Researcher: How does the starting minibinder sit on its target, the probable bacterial peptidoglycan transglycosylase RlpA?

Target: MEVERCGIDDRRICPAYIRGLASYYADPYHGRQTPYGRAYDMHGYYAASPDLPLGSLLMVRNLKNGREVRVKVIDRGPLKAGRVLDLSYSAARDLDMIKDGVVEVQAQVLRCGE

Starting design: SEIEREQEAEFERDQEVSHKILLEDFGEGMSPGEKAQMRRELRAAMRERSKPYYEEKVRRRRAAAQ

Predicted structure:
């Protein structure tokens, strides 16, 4: 995993960006009608990261096609070598990576989490 | 064990951050009952998804302690 440190005066130290492979996870609630009487509305823009603090805000670029999406880190993992992020389904769709499954990304850390 | 308790505490802190973010993004208009159910579902999903990550951290800490 390639990492560049970011920020002078940042109380938490995050890299300025990360680069590596990203996959996406199936949201277990994707497309489900919830018992609350409203459509499942958990199609947000999120990521899992093994290293970044939860709450970090990233601009993720799919290096194959140049598409970008902003995500918040809300979960841990993945642990596979070379993998730096697992993206939510909505983020992966906006990056046009569903068919590819795994793509190389560069993610700029816009805000370091806690 | 102490290592396992510390890892559980770390999971709880991580889950709390994640829940706060998701509540901010999706919580408007939810009743207290709906929010509680969302918290339970998200906690369960996060635990299942992050289990290999925390298990590996426990393994590494046990190896370092020997």
């Amino acid at each position: 995993m390639e990492v560049e440190r970011c920020g002078i005066d940042d109380r938490r130290i995050c890299p300025a960006y990360i680069r590596g492979l990203a996959s996406y996870y199936a949201d277990p609630y994707h497309g489900r009608q919830t018992p609350y009487g409203r459509a499942y509305d958990m199609h947000g823009y999120y990521a899992a990261s093994p290293d970044l603090p939860l709450g970090s805000l990233l601009m993720v670029r799919n290096l194959k096609n140049g598409r970008e999406v902003r995500v918040k880190v809300i979960d841990r993992g993945p642990l596979k070598a070379g993998r730096v992020l697992d993206l939510s389904y909505s983020a992966a769709r906006d990056l046009d990576m569903i068919k590819d499954g795994v793509v190389e990304v560069q993610a700029q850390v816009l805000r370091c989490g806690e | 064990s102490e290592i396992e308790r510390e890892q559980e505490a770390e999971f709880e802190r991580d889950q709390e951050v994640s829940h706060k973010i998701l509540l901010e993004d999706f919580g408007e208009g939810m009743s207290p009952g709906e929010k509680a159910q969302m918290r339970r579902e998200l906690r369960a999903a996060m635990r299942e998804r992050s289990k290999p990550y925390y298990e590996e951290k426990v393994r590494r800490r046990r190896a370092a302690a020997q």

Modeller: All structures and outcomes here are computed predictions of the interface, not measurements. The binder's first helix lies across target Leu54, Ile74 and Tyr46, with salt bridges from Asp14 to target Arg76 and Asp25 to target Lys72. Its second helix runs along target loops, from Tyr36 to Leu79.

Researcher: Does Ser18→Leu + Leu22→Ile retain, exceed or fall short of the starting design's binding?

Modeller: It is predicted to fall short. In the first helix, Leu18 still touches target Ile74 but cannot make serine's hydrogen bond to that backbone. Ile22 trades target Tyr46 and Ile74 for Met42. Either change could matter.

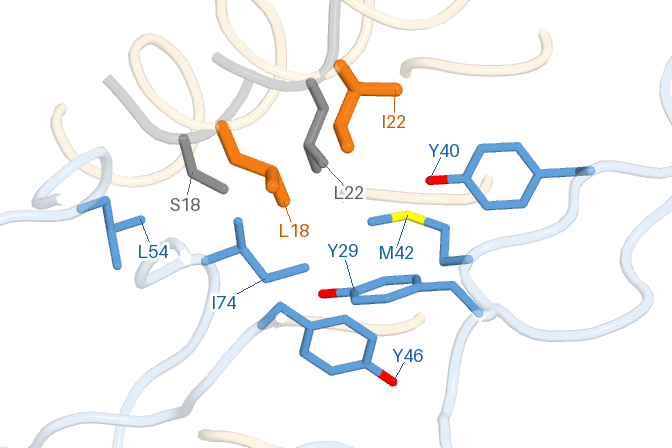
Ser18→Leu + Leu22→Ile near target Tyr46 and Ile74, with old side chains gray, new ones orange and target residues blue. These views use one predicted model apiece and draw its polar contacts as dashes; the text counts only contacts that most of the models share.

Researcher: Does Val17→Ile + Leu22→Ile improve or worsen binding?

Modeller: It improves predicted binding and becomes the parent, the design that further swaps build on. Ile17 keeps target Leu54, Ile22 keeps target Tyr46 and Ile74, and binder Ile21 gains target Lys72. Fuller hydrophobic packing may help, though neither swap is isolated. Since both designs carry Ile22, Leu18 looks the likelier problem before.

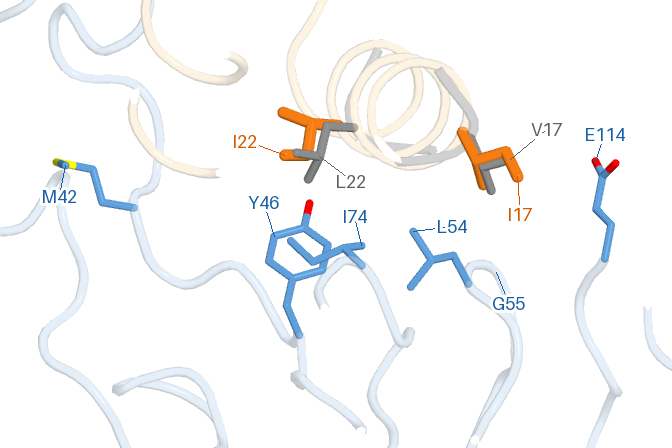
Val17→Ile + Leu22→Ile beside target Leu54, Tyr46 and Ile74.

Researcher: Is Phe26→Leu + Met38→Phe worth synthesizing for tighter binding?

Modeller: No, it is predicted to bind worse. Phe26 rests against target Gly44 and Tyr46, whereas Leu26 only grazes that area. Position 38 touches target Tyr36 either way, so the lost ring is the likelier cause.

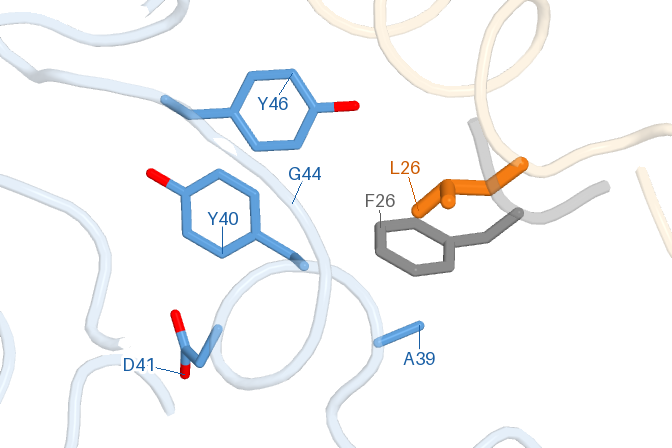
Phe26→Leu among target Ala39, Tyr40, Gly44 and Tyr46.

Researcher: Does Met30→Phe + Gln37→Trp compromise recognition?

Modeller: No, predicted recognition is about the same, and the parent stays. Loop residue 30 moves from target Tyr40 to Arg38. Trp37 adds target Thr34 and Tyr40 to its Pro35 contact, and binder Glu41 pairs with target Arg32, without net benefit.

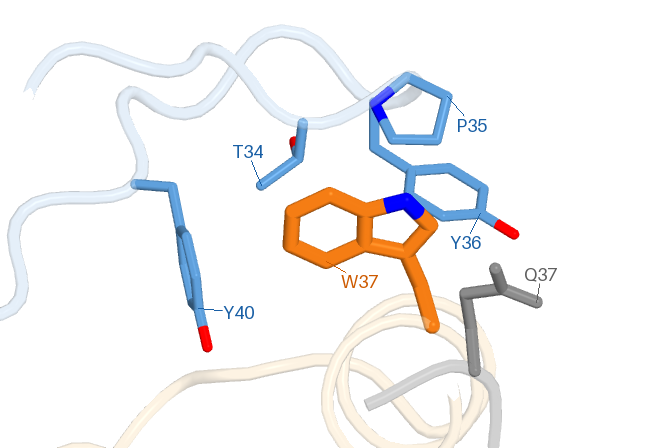
Gln37→Trp beside target Thr34, Pro35 and Tyr40.

Researcher: How does Gly29→Tyr + Met46→Lys compare with the parent?

Modeller: It falls far short in predicted binding, and no reliable placement emerges. Gly29 has no stable target contact, and Met46 only brushes target Leu54, Ile74 and Asp75. The binder's loop may need glycine's flexibility, or lysine may be too polar, but contacts cannot settle that.

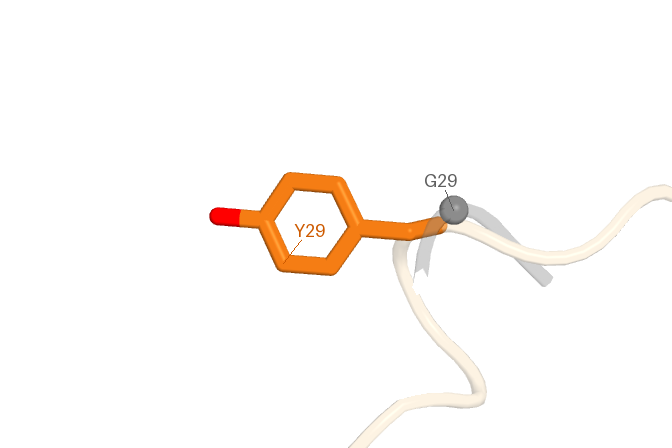
Gly29→Tyr laid onto the parent's pose, with no target residue near enough to draw.

Researcher: Can you tell me whether Gln7→Ile + Tyr53→Trp helps or hurts?

Modeller: It improves predicted binding and becomes the parent. Trp53, in the second helix, keeps tyrosine's hydrogen bond to the target Pro50 backbone and its packing against Pro50, Arg76 and Leu79, while adding Gly77. Position 7 makes no lasting contact either way, so the broader ring probably explains the gain.

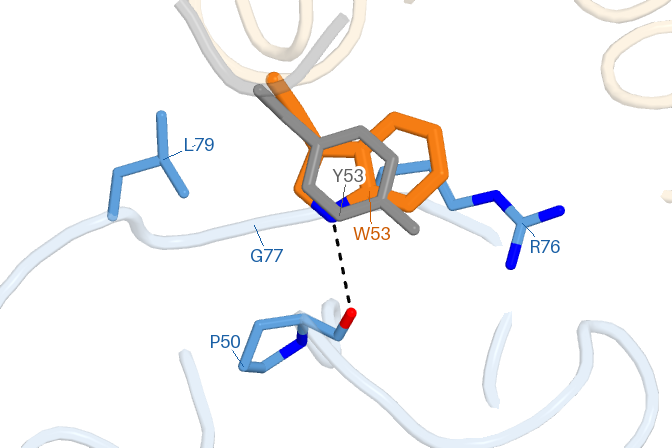
Tyr53→Trp among target Pro50, Arg76, Gly77 and Leu79.

Researcher: Would Leu42→Tyr + Met46→Tyr be worth making?

Modeller: No, it is expected to bind far worse. Position 42 goes from grazing target Tyr40 to grazing Ile74 and Asp75, while 46 stays on Asp75. Binder Ser18, Ile21 and Phe26 all lose packing contacts, suggesting the added bulk displaces the first helix.

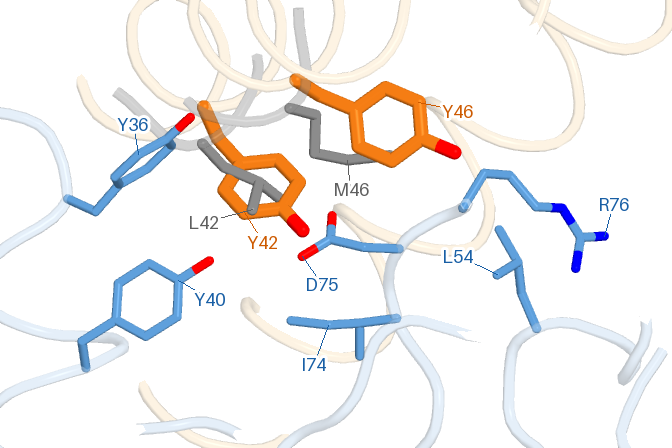
Leu42→Tyr + Met46→Tyr near target Tyr40, Ile74 and Asp75.

Researcher: Does recognition suffer with Glu56→Tyr + Lys57→Asn?

Modeller: Yes, it is severely compromised in the prediction. Position 56 still meets target Leu79, 57 stays off the target, and binder Gln37 and Glu41 even gain contacts, so the contacts don't explain it. Asparagine's poor fit to helices might contribute.

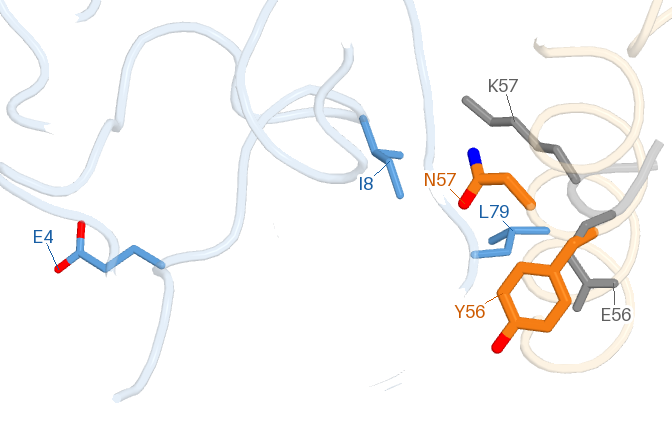
Glu56→Tyr + Lys57→Asn with target Glu4, Ile8 and Leu79.

Researcher: Does Ser18→Trp + Leu42→Val match the parent?

Modeller: It falls far short in modelled binding. Val42 picks up target Tyr36, but Trp18, like leucine earlier, touches target Ile74 without the backbone hydrogen bond. Binder Ile21 also loses target Lys72, and Phe26 loses target Gly44. Position 18 seems to suit a small hydrogen-bonding side chain.

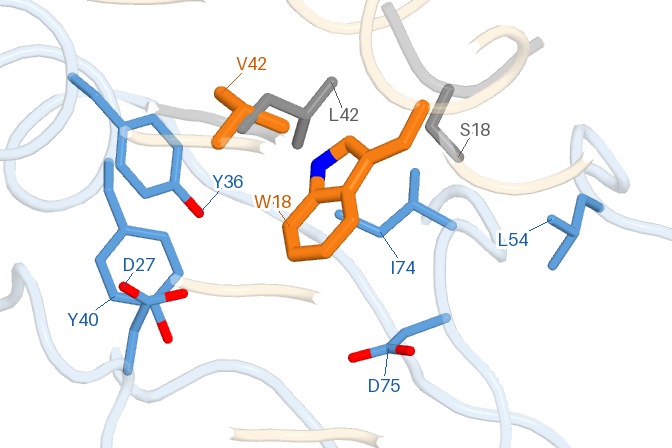
Ser18→Trp + Leu42→Val near target Tyr36, Tyr40 and Ile74.

Researcher: Is binding better or worse with Glu10→Phe + Ala45→Leu?

Modeller: Much worse, by prediction. Glu10 only skims target Arg76, while Phe10 reaches Ile8. Position 45 moves from target Tyr29 to Pro28, and the whole binder shifts. The larger side chains may gain their contacts at the expense of the overall fit.

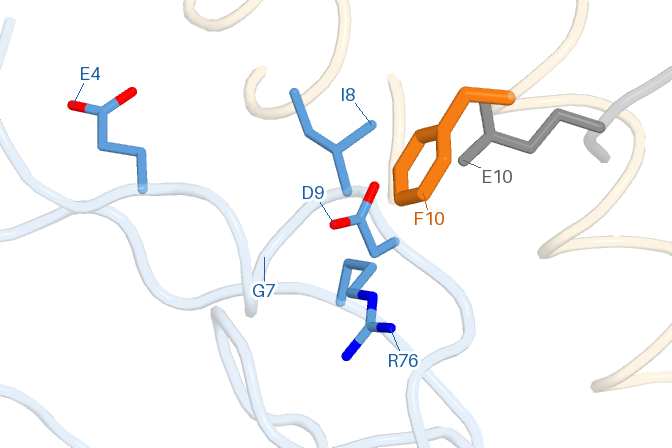
Glu10→Phe near target Ile8 and Arg76.

Researcher: Should I synthesize Ile22→Val + Arg61→Lys for tighter binding?

Modeller: Probably not; predicted binding looks unchanged, so the parent stays. Val22 touches target Tyr40 and Tyr46, as Ile22 now does, so a smaller branched side chain seems sufficient. Position 61 has no stable contact in either form.

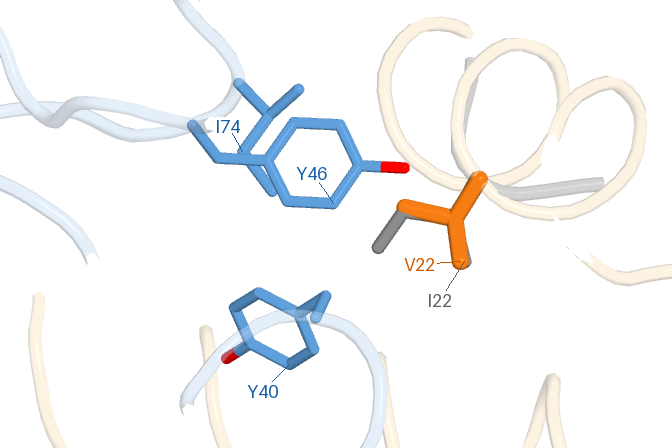
Ile22→Val beside target Tyr40, Tyr46 and Ile74.

Researcher: Does Ile17→His + Arg49→Trp compromise recognition?

Modeller: Yes, predicted recognition drops sharply. His17 keeps target Leu54 and adds Glu114. Trp49 lies against target Tyr25 and Asp75 but gives up arginine's salt bridge to Asp86. The binder shifts, and Trp53 loses its hydrogen bond. That acidic patch plausibly favors a positive charge, though His17 may share the blame.

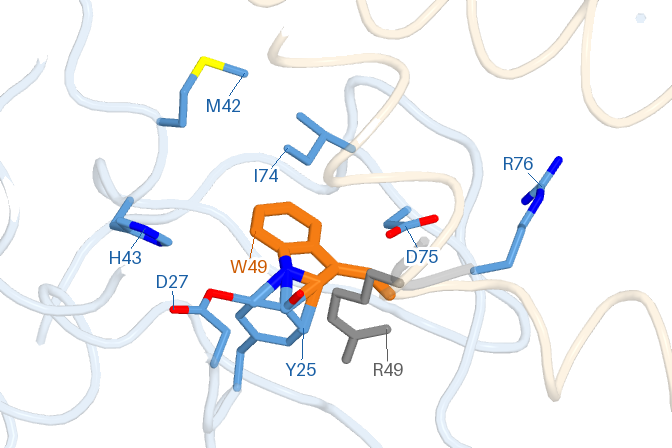
Arg49→Trp near target Tyr25, Asp75 and Arg76.

Researcher: Where does Pro52→Leu + Trp53→Met stand against the parent?

Modeller: Far short in predicted binding. Leu52 loses proline's faint touch on target Leu79. Met53 keeps target Arg76 and Leu79 but loses Gly77 and Pro50, hydrogen bond included. The pose shifts, and binder Tyr54 leaves target Arg76. Methionine offers neither a broad ring nor a side-chain donor, which may explain this.

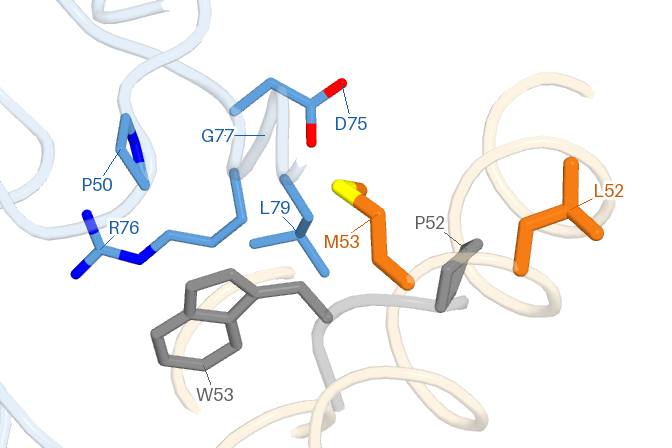
Pro52→Leu + Trp53→Met near target Pro50, Arg76, Gly77 and Leu79.

Researcher: Does Leu42→Trp + Pro52→Gln strengthen or weaken binding?

Modeller: It greatly weakens predicted binding. Trp42 reaches target Ile74, while Gln52 skims target Leu79 as proline does. The binder shifts, and Ser18 and Trp53 both lose their hydrogen bonds to the target backbone. Crowding at 42 or an altered helix shape without proline could be responsible.

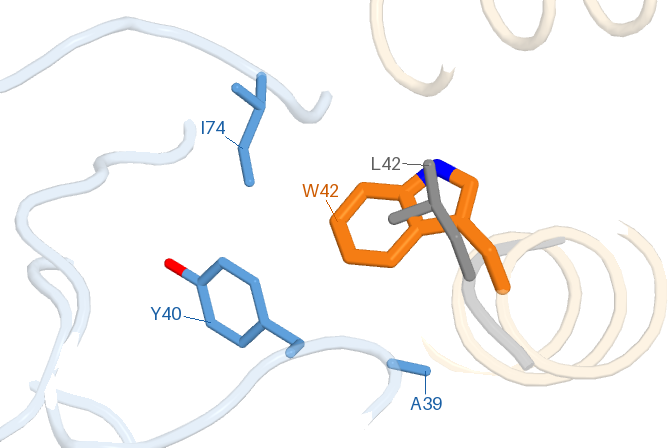
Leu42→Trp near target Ala39, Tyr40 and Ile74.

Researcher: Is Leu42→Ser + Tyr54→Leu a candidate for synthesis?

Modeller: No, expect far weaker binding. Ser42 settles against target Tyr40, but Leu54 drops tyrosine's contact with target Arg76, and binder Ile22 loses target Tyr46. Both larger and smaller replacements for Leu42 fare badly, so it may support the binder's own fold, though each comes with another swap.

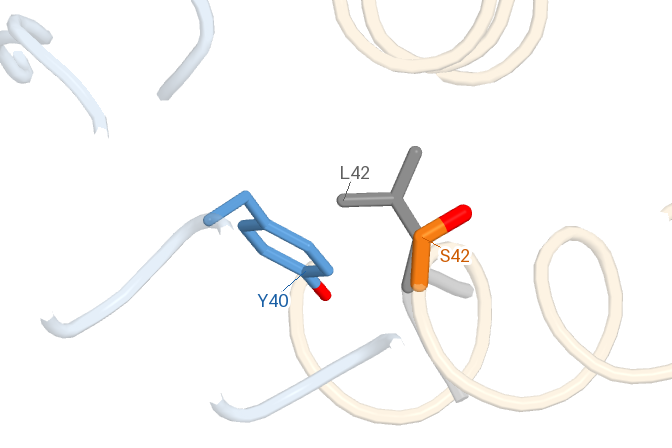
Leu42→Ser beside target Tyr40.

Researcher: Is recognition impaired by Glu10→Met + Lys57→Tyr?

Modeller: Yes, predicted recognition is worse. Met10 loses glutamate's light touch on target Arg76, and position 57 remains without a stable contact. The pose shifts and other binder residues gain target Met42 and Tyr40, so the contacts give no clear reason.

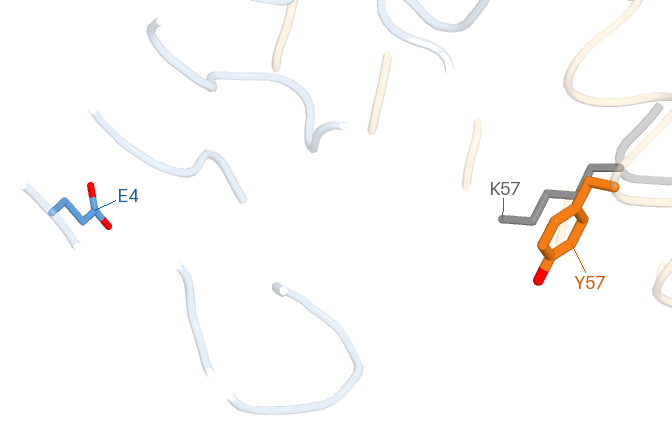
Lys57→Tyr with target Glu4.

Researcher: Which design comes out best, and what does this target want?

Modeller: The best carries Gln7→Ile + Val17→Ile + Leu22→Ile + Tyr53→Trp. Its predicted binding is far better than the start's, with a confidently modelled interface.

Final design: SEIEREIEAEFERDQEISHKIILEDFGEGMSPGEKAQMRRELRAAMRERSKPWYEEKVRRRRAAAQ

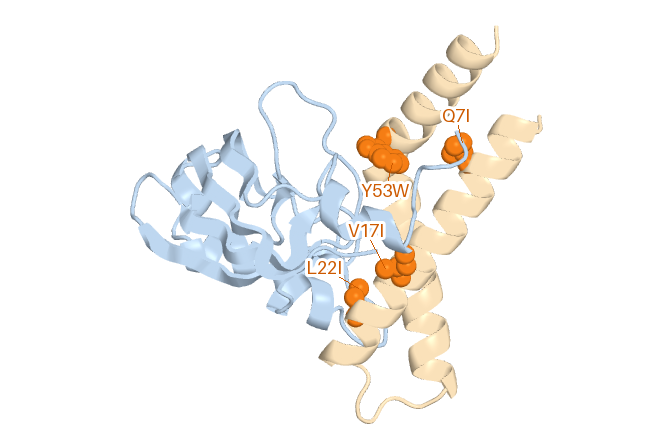
The final complex, with the target pale blue, the binder pale orange and side chains that differ from the start as orange spheres.

Modeller: On the first helix, the predictions favor branched hydrophobic side chains at 17, 21 and 22, covering target Leu54, Ile74, Tyr40 and Tyr46, and an aromatic ring at 26. Ser18 supplies a hydrogen bond to the target Ile74 backbone. Asp14 and Asp25 pair with target Arg76 and Lys72, though neither is varied.

On the second helix, they favor Arg49 facing target Asp86, Tyr54 against target Arg76, and a large aromatic donor at 53 that covers the Arg76 loop and bonds to the Pro50 backbone.

They argue against bulk at 18, replacing Leu42 or Met46, and disturbing Gly29 or Pro52, although paired swaps leave individual blame uncertain. Above all, avoid buying new contacts at the cost of the backbone hydrogen bonds or the way the helices sit.